An isoleucine flanked by a cluster of prolines marked the middle of this site on a putative phosphatase, offering a nonpolar patch with charged residues around its rim. The starting design was a 93-residue minibinder that met it with three helices. Every structure and every verdict on binding here came from computation, and none from experiment.

Target sequence: MIFNAKGFLFDMDGTLVDSTAVVESVWRDFCAEYGLDTQAVIAYAHGRQTIDTLTHFIGAGEKTNKIAASLEEVEINTTEGVTEVKGAAALLSKLPPDSWALVTSAGRMLAENRMKAANLPLPIVMVCAEDVMTGKPSPEGYIKAALALGLEPGECVVFEDASAGIKAGLASGASVIAVQPDALGASEAHAVSELSDIMVKISGERFNIICG

Starting binder: MEENEEDSKLLLRYAFDEWRDAVAEGDREYLRELRRQFRAARREMFPTPEERARGDAALAADQRQGRRADRRLSRAEYREFVREVMRRARRRR

From helix 1, the binder's Leu12, Phe16 and Trp19 gathered around that isoleucine, Ile124. Helix 2 made salt bridges to the target's Asp98 and Glu152, while helix 3 lay along target loops carrying Pro97 and Pro121.

The first trial put aspartate in place of Val23 in helix 1, and the modelled interface deteriorated sharply. Valine had rested against the target's Ala148, whereas the variant could not be placed reliably on the target. A likely reason was the cost of stripping water from a carboxylate beside a nonpolar surface.

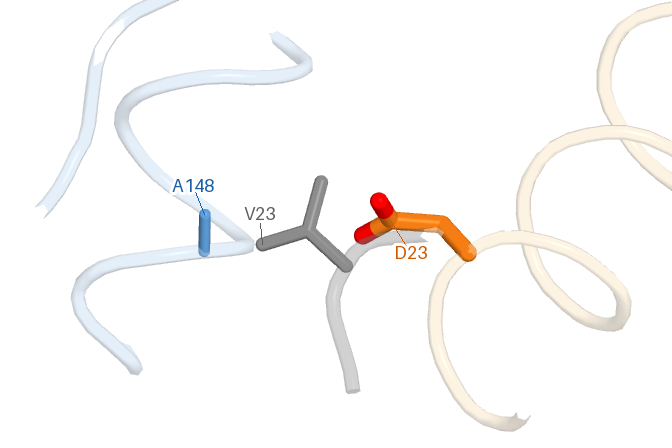
Aspartate (orange) in place of the binder's Val23 (gray), with the target's Ala148 in blue. These views use one predicted model apiece and draw its polar contacts as dashes; a bond that most other predictions lack is treated as absent in the text.

Leucine in place of Ala60, in helix 3, came out behind in the prediction. It kept alanine's contact with the target's Ser93 and reached Pro121 too. Contacts shifted elsewhere, however, and the binder's Trp19 lost its hydrogen bond to the backbone of target Ala148, so the added bulk may have nudged the helices out of position.

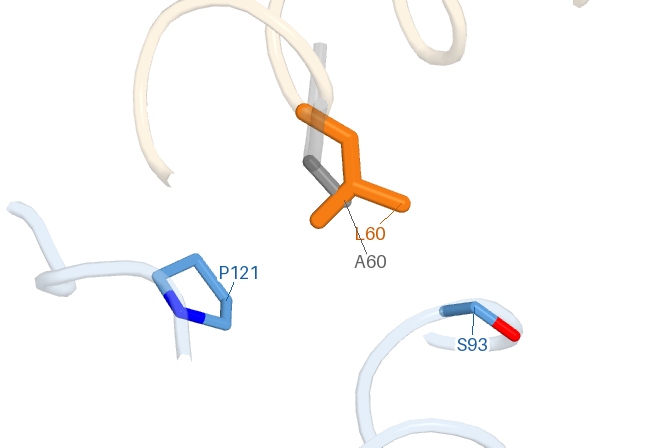
Leucine in place of Ala60, beside the target's Ser93 and Pro121.

Aspartate in place of Leu12, together with lysine in place of Arg64, was predicted to diminish binding greatly. The helix 1 leucine had touched the target's Pro97 and Ile124, and the helix 3 arginine had lain along target residues Asn119 to Pro121. No trustworthy arrangement emerged for the variant. Charge on a nonpolar patch was again a plausible cause, though neither mutation was tested alone.

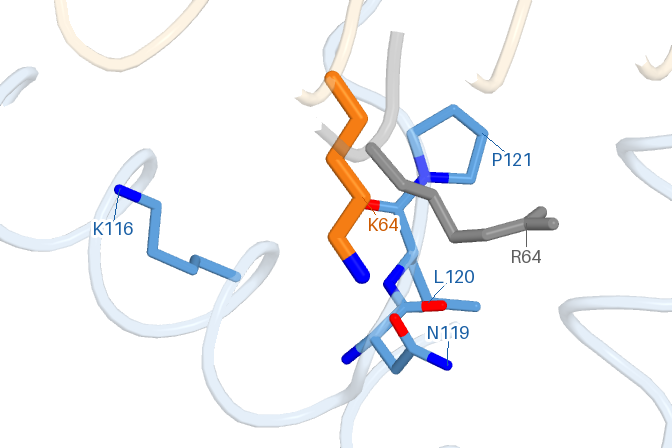
Lysine in place of Arg64, overlaid on the earlier design's pose, near the target's Lys116, Asn119, Leu120 and Pro121.

With arginine in place of Phe16 and methionine in place of Val23, both in helix 1, predicted affinity rose steeply, and this became the running best. Arginine kept phenylalanine's contact with the target's Ile124. Methionine, long and uncharged, stretched beyond target Ala148 to Val127 and Lys144. That wider packing probably helped, but the credit could not be divided between the mutations.

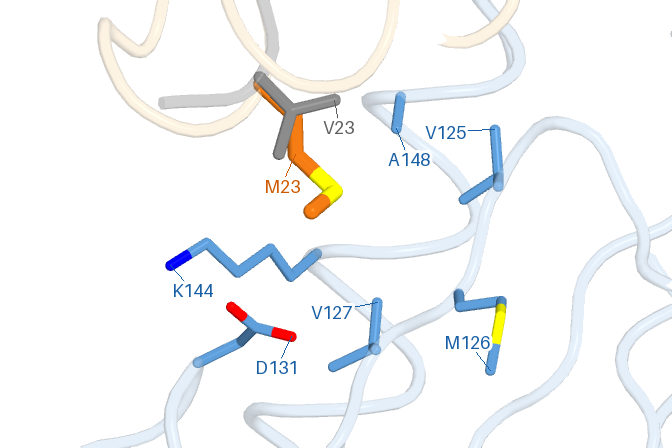
Methionine in place of Val23, among target residues including Val127, Lys144 and Ala148.

Tyrosine in place of Ser8 improved the modelled interface and was carried forward. This helix 1 serine had no lasting contact with the target, while the larger ring just grazed Pro97. The binder's Asp56 also gained contact with that proline, and its Arg35 with target Leu151, so the benefit may have been partly indirect.

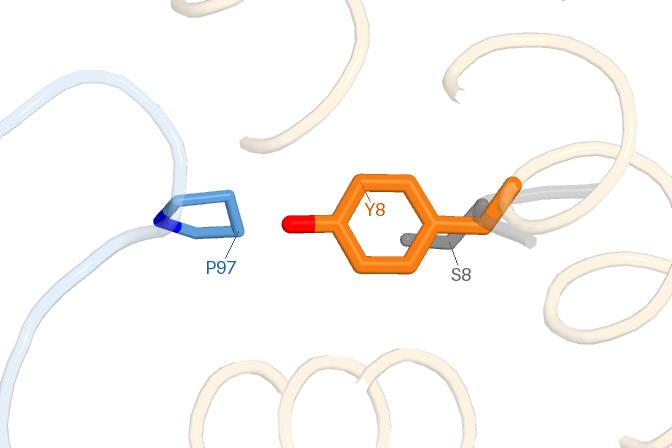
Tyrosine in place of Ser8, near the target's Pro97.

In helix 2, tryptophan in place of Arg28 was predicted to destabilize the complex. Both side chains leaned on the target's Leu147, but only arginine could form the salt bridge with Glu152. Losing that pair apparently outweighed a new one between binder Arg39 and target Glu205.

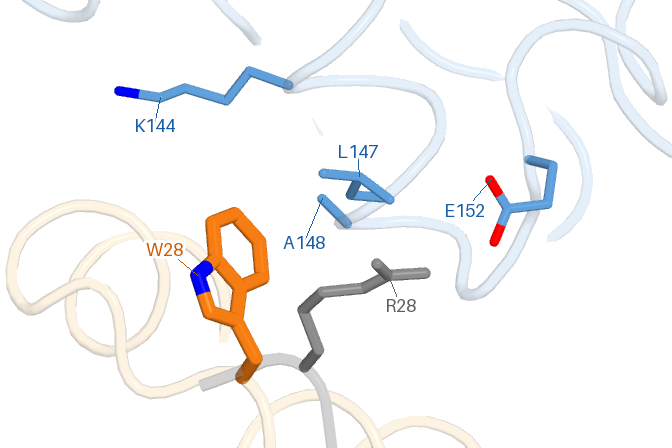
Tryptophan in place of Arg28, with target residues including Leu147 and Glu152.

Leucine in place of Arg20, in helix 1, left predicted affinity about level, and the running best stood. Arginine had pressed against the target's Arg108 despite their like charges, whereas leucine only brushed Arg108 and Asp131. The binder's Arg16 gained a salt bridge to target Glu112, so better electrostatics may have been offset by thinner packing.

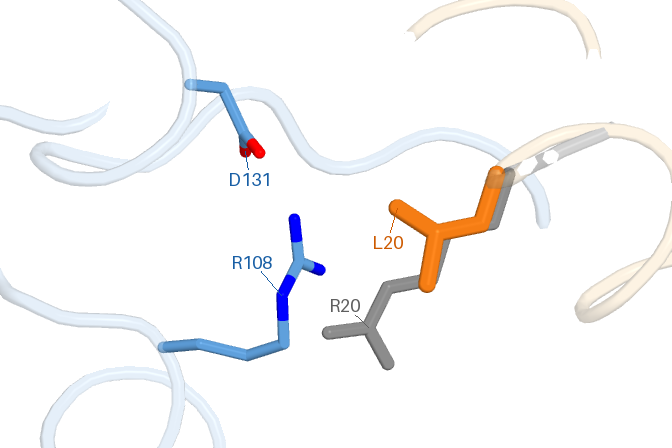
Leucine in place of Arg20, near the target's Arg108 and Asp131.

Next came isoleucine in place of Arg16, and predicted affinity fell. Arginine had lain against the target's Ile124 and donated a hydrogen bond to the backbone of Pro123. Isoleucine, shorter and without a side-chain donor, scarcely reached either, suggesting that this position rewarded length and a polar tip.

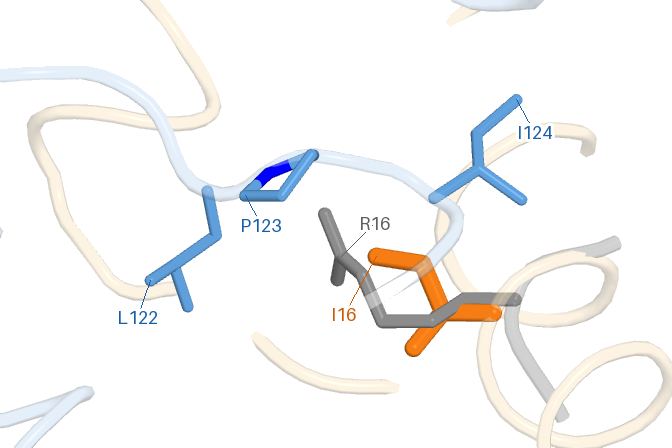
Isoleucine in place of Arg16, beside the target's Leu122, Pro123 and Ile124.

Alanine in place of Leu12 was predicted to boost binding and joined the running best. Its own contact with the target's Ile124 was fainter than leucine's. However, binder Arg16 formed a salt bridge with target Glu112, while also nearing the positive Arg108, and binder Gln63 gained a hydrogen bond between its backbone and that of target Leu122. A smaller side chain may have let these neighbours settle more closely.

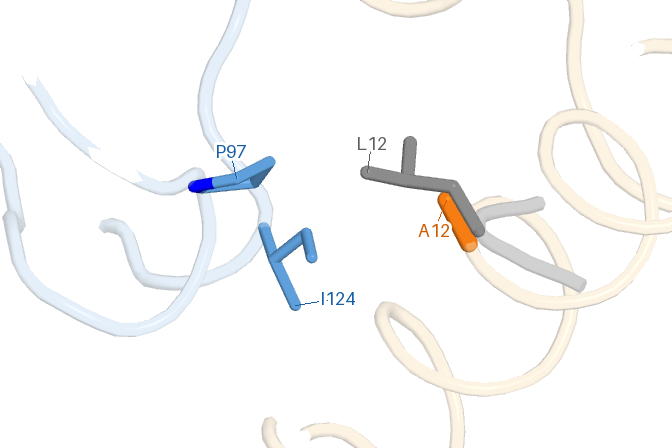
Alanine in place of Leu12, with the target's Pro97 and Ile124.

When a trial put tryptophan in place of Arg35, in helix 2, the modelled interface deteriorated. Arginine had hydrogen bonded to the backbone of the target's Leu149 and touched Leu151. Tryptophan bonded instead to the backbone of Ala148 and spread over Asp98, Ile124, Val125 and Leu149. Its bulk may have disturbed the wider fit, since the binder's Met23 and Arg42 lost touch with target Asp131 and Pro96, respectively.

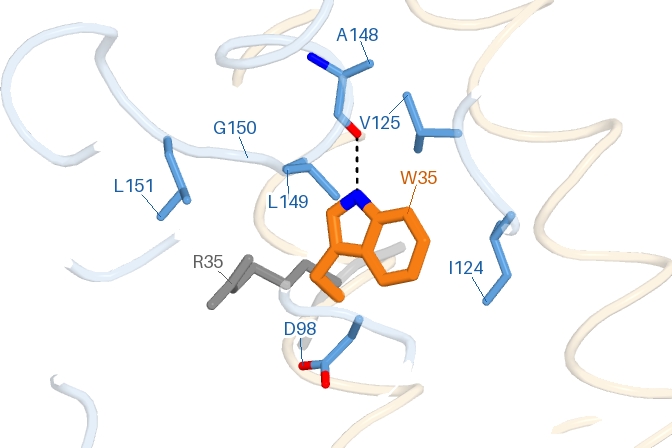
Tryptophan in place of Arg35, among target residues including Asp98, Ile124, Ala148 and Leu149.

Phenylalanine in place of Arg28, paired with isoleucine in place of Phe38, came out behind in the prediction. Position 28 again held the target's Leu147 but gave up Glu152. Further along helix 2, Phe38 had covered target Pro97, Asp98 and Ile124, while isoleucine merely skimmed the latter two. Either loss could have mattered, as could the vanished hydrogen bond from binder Arg16 to target Pro123.

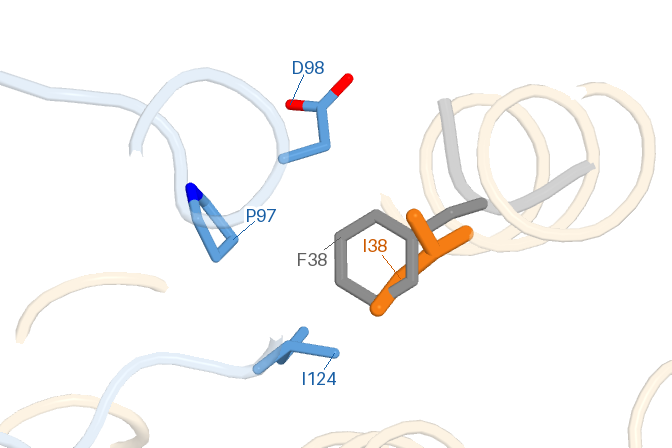
Isoleucine in place of Phe38, facing the target's Pro97, Asp98 and Ile124.

Histidine in place of Arg68, in a binder loop, made no real difference to predicted binding and was not kept. A hydrogen bond to the target's Glu112 replaced arginine's salt bridge. Meanwhile binder Arg16 lost its own bridge to Glu112, but moved clear of target Arg108 and bonded to the backbone of Leu122, changes that may have cancelled out.

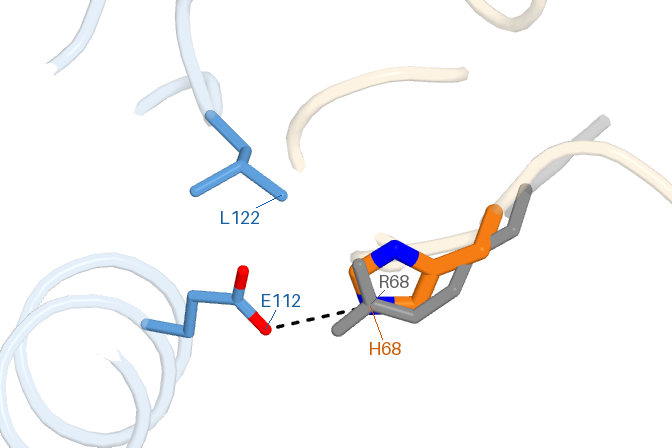
Histidine in place of Arg68, with the target's Glu112 and Leu122.

Lysine in place of the same Arg68 came out about even with the running best in the prediction, so arginine stayed. The salt bridge to the target's Glu112 survived, as might be expected with another long, positive side chain.

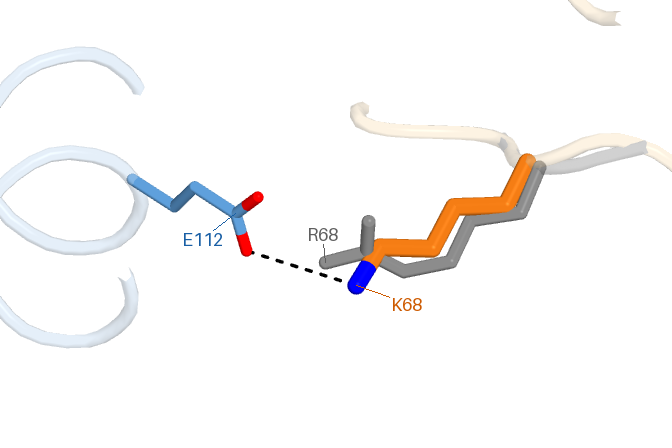
Lysine in place of Arg68, beside the target's Glu112.

With isoleucine in place of Leu31, in helix 2, predicted affinity held steady and leucine was retained. Leucine had touched the target's Ala148, and its similarly nonpolar isomer added Leu147 without evident benefit.

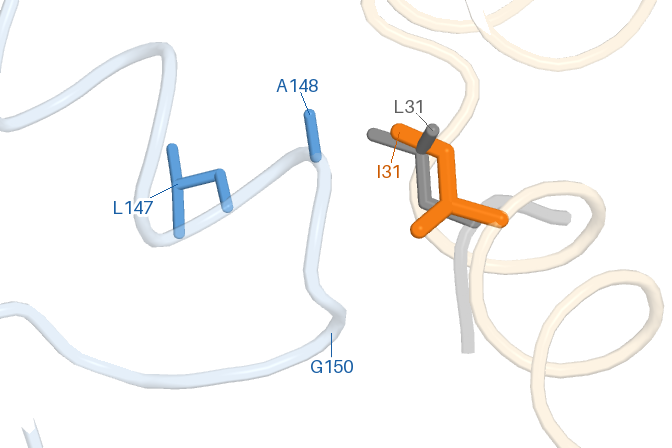
Isoleucine in place of Leu31, near the target's Leu147, Ala148 and Gly150.

Proline in place of Leu31 left the predicted stability of the complex much the same and was not adopted. It touched the target's Leu147 and Ala148, while the binder's Arg16 and Arg35 lost hydrogen bonds to the target backbone. Proline usually strains a helix, and the contacts did not explain why it was tolerated.

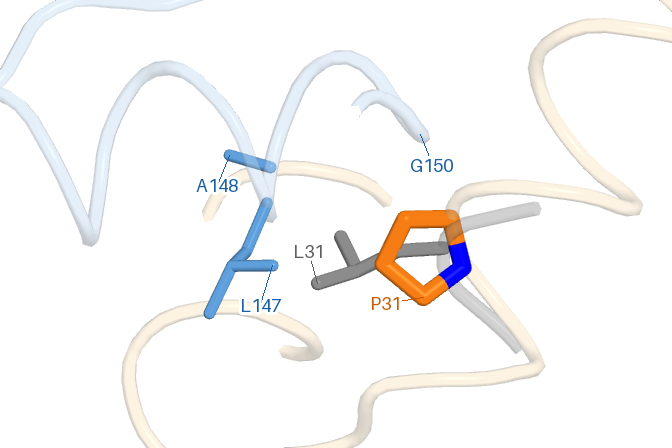
Proline in place of Leu31, near the target's Leu147, Ala148 and Gly150.

Asparagine in place of Arg39, in helix 2, had little effect on predicted affinity, leaving the running best unchanged. Arginine's salt bridge with the target's Asp98 gave way to a glancing contact. The binder's Arg35 traded target Leu151 for Asp98, perhaps compensating.

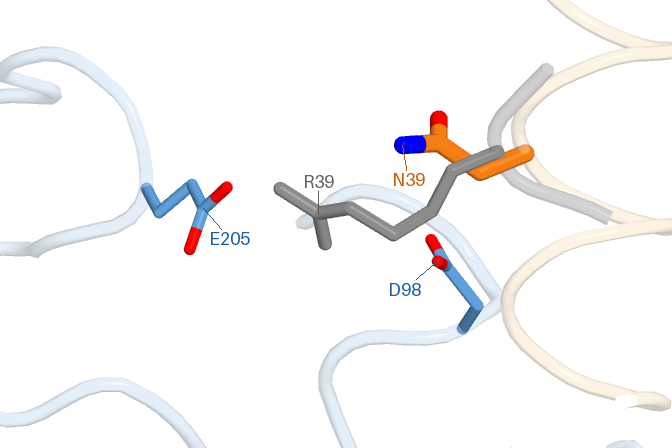
Asparagine in place of Arg39, with the target's Asp98 and Glu205.

The best design overall carried tyrosine in place of Ser8, alanine in place of Leu12, arginine in place of Phe16 and methionine in place of Val23. It came out far ahead of the start in the prediction, with a confidently modelled interface.

Final binder: MEENEEDYKLLARYARDEWRDAMAEGDREYLRELRRQFRAARREMFPTPEERARGDAALAADQRQGRRADRRLSRAEYREFVREVMRRARRRR

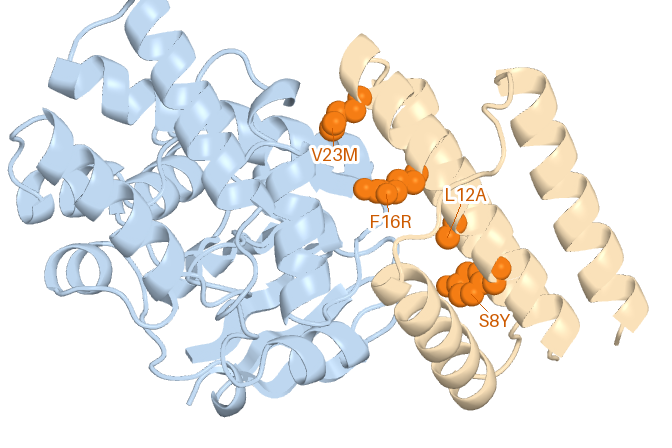
The whole final complex, with the target in pale blue, the binder in pale orange and the side chains that differ from the start as orange spheres.

Taken together, the predictions favored a binder that covered the target's nonpolar surface around Ile124 and Ala148 and hydrogen bonded to the nearby backbone. On binder helix 1, that meant a large ring at position 8, a small uncharged residue at 12, a long hydrogen bond donor at 16 and, probably, a flexible nonpolar chain at 23. The binder's Trp19, Phe38, Gln63 and Arg64 supplied central contacts from start to finish, although none was changed on its own.

On helix 2, the predictions preferred arginine at 28, paired with target Glu152, and at 35, bonded to the backbone of target Leu149. Binder positions 20, 31, 39 and 68 tolerated the replacements tried. The changes to avoid, by the same predictions, were aspartate at 23 and possibly at 12, a short branched chain at 16, extra bulk at 60, and aromatic rings in place of the arginines at 28 and 35.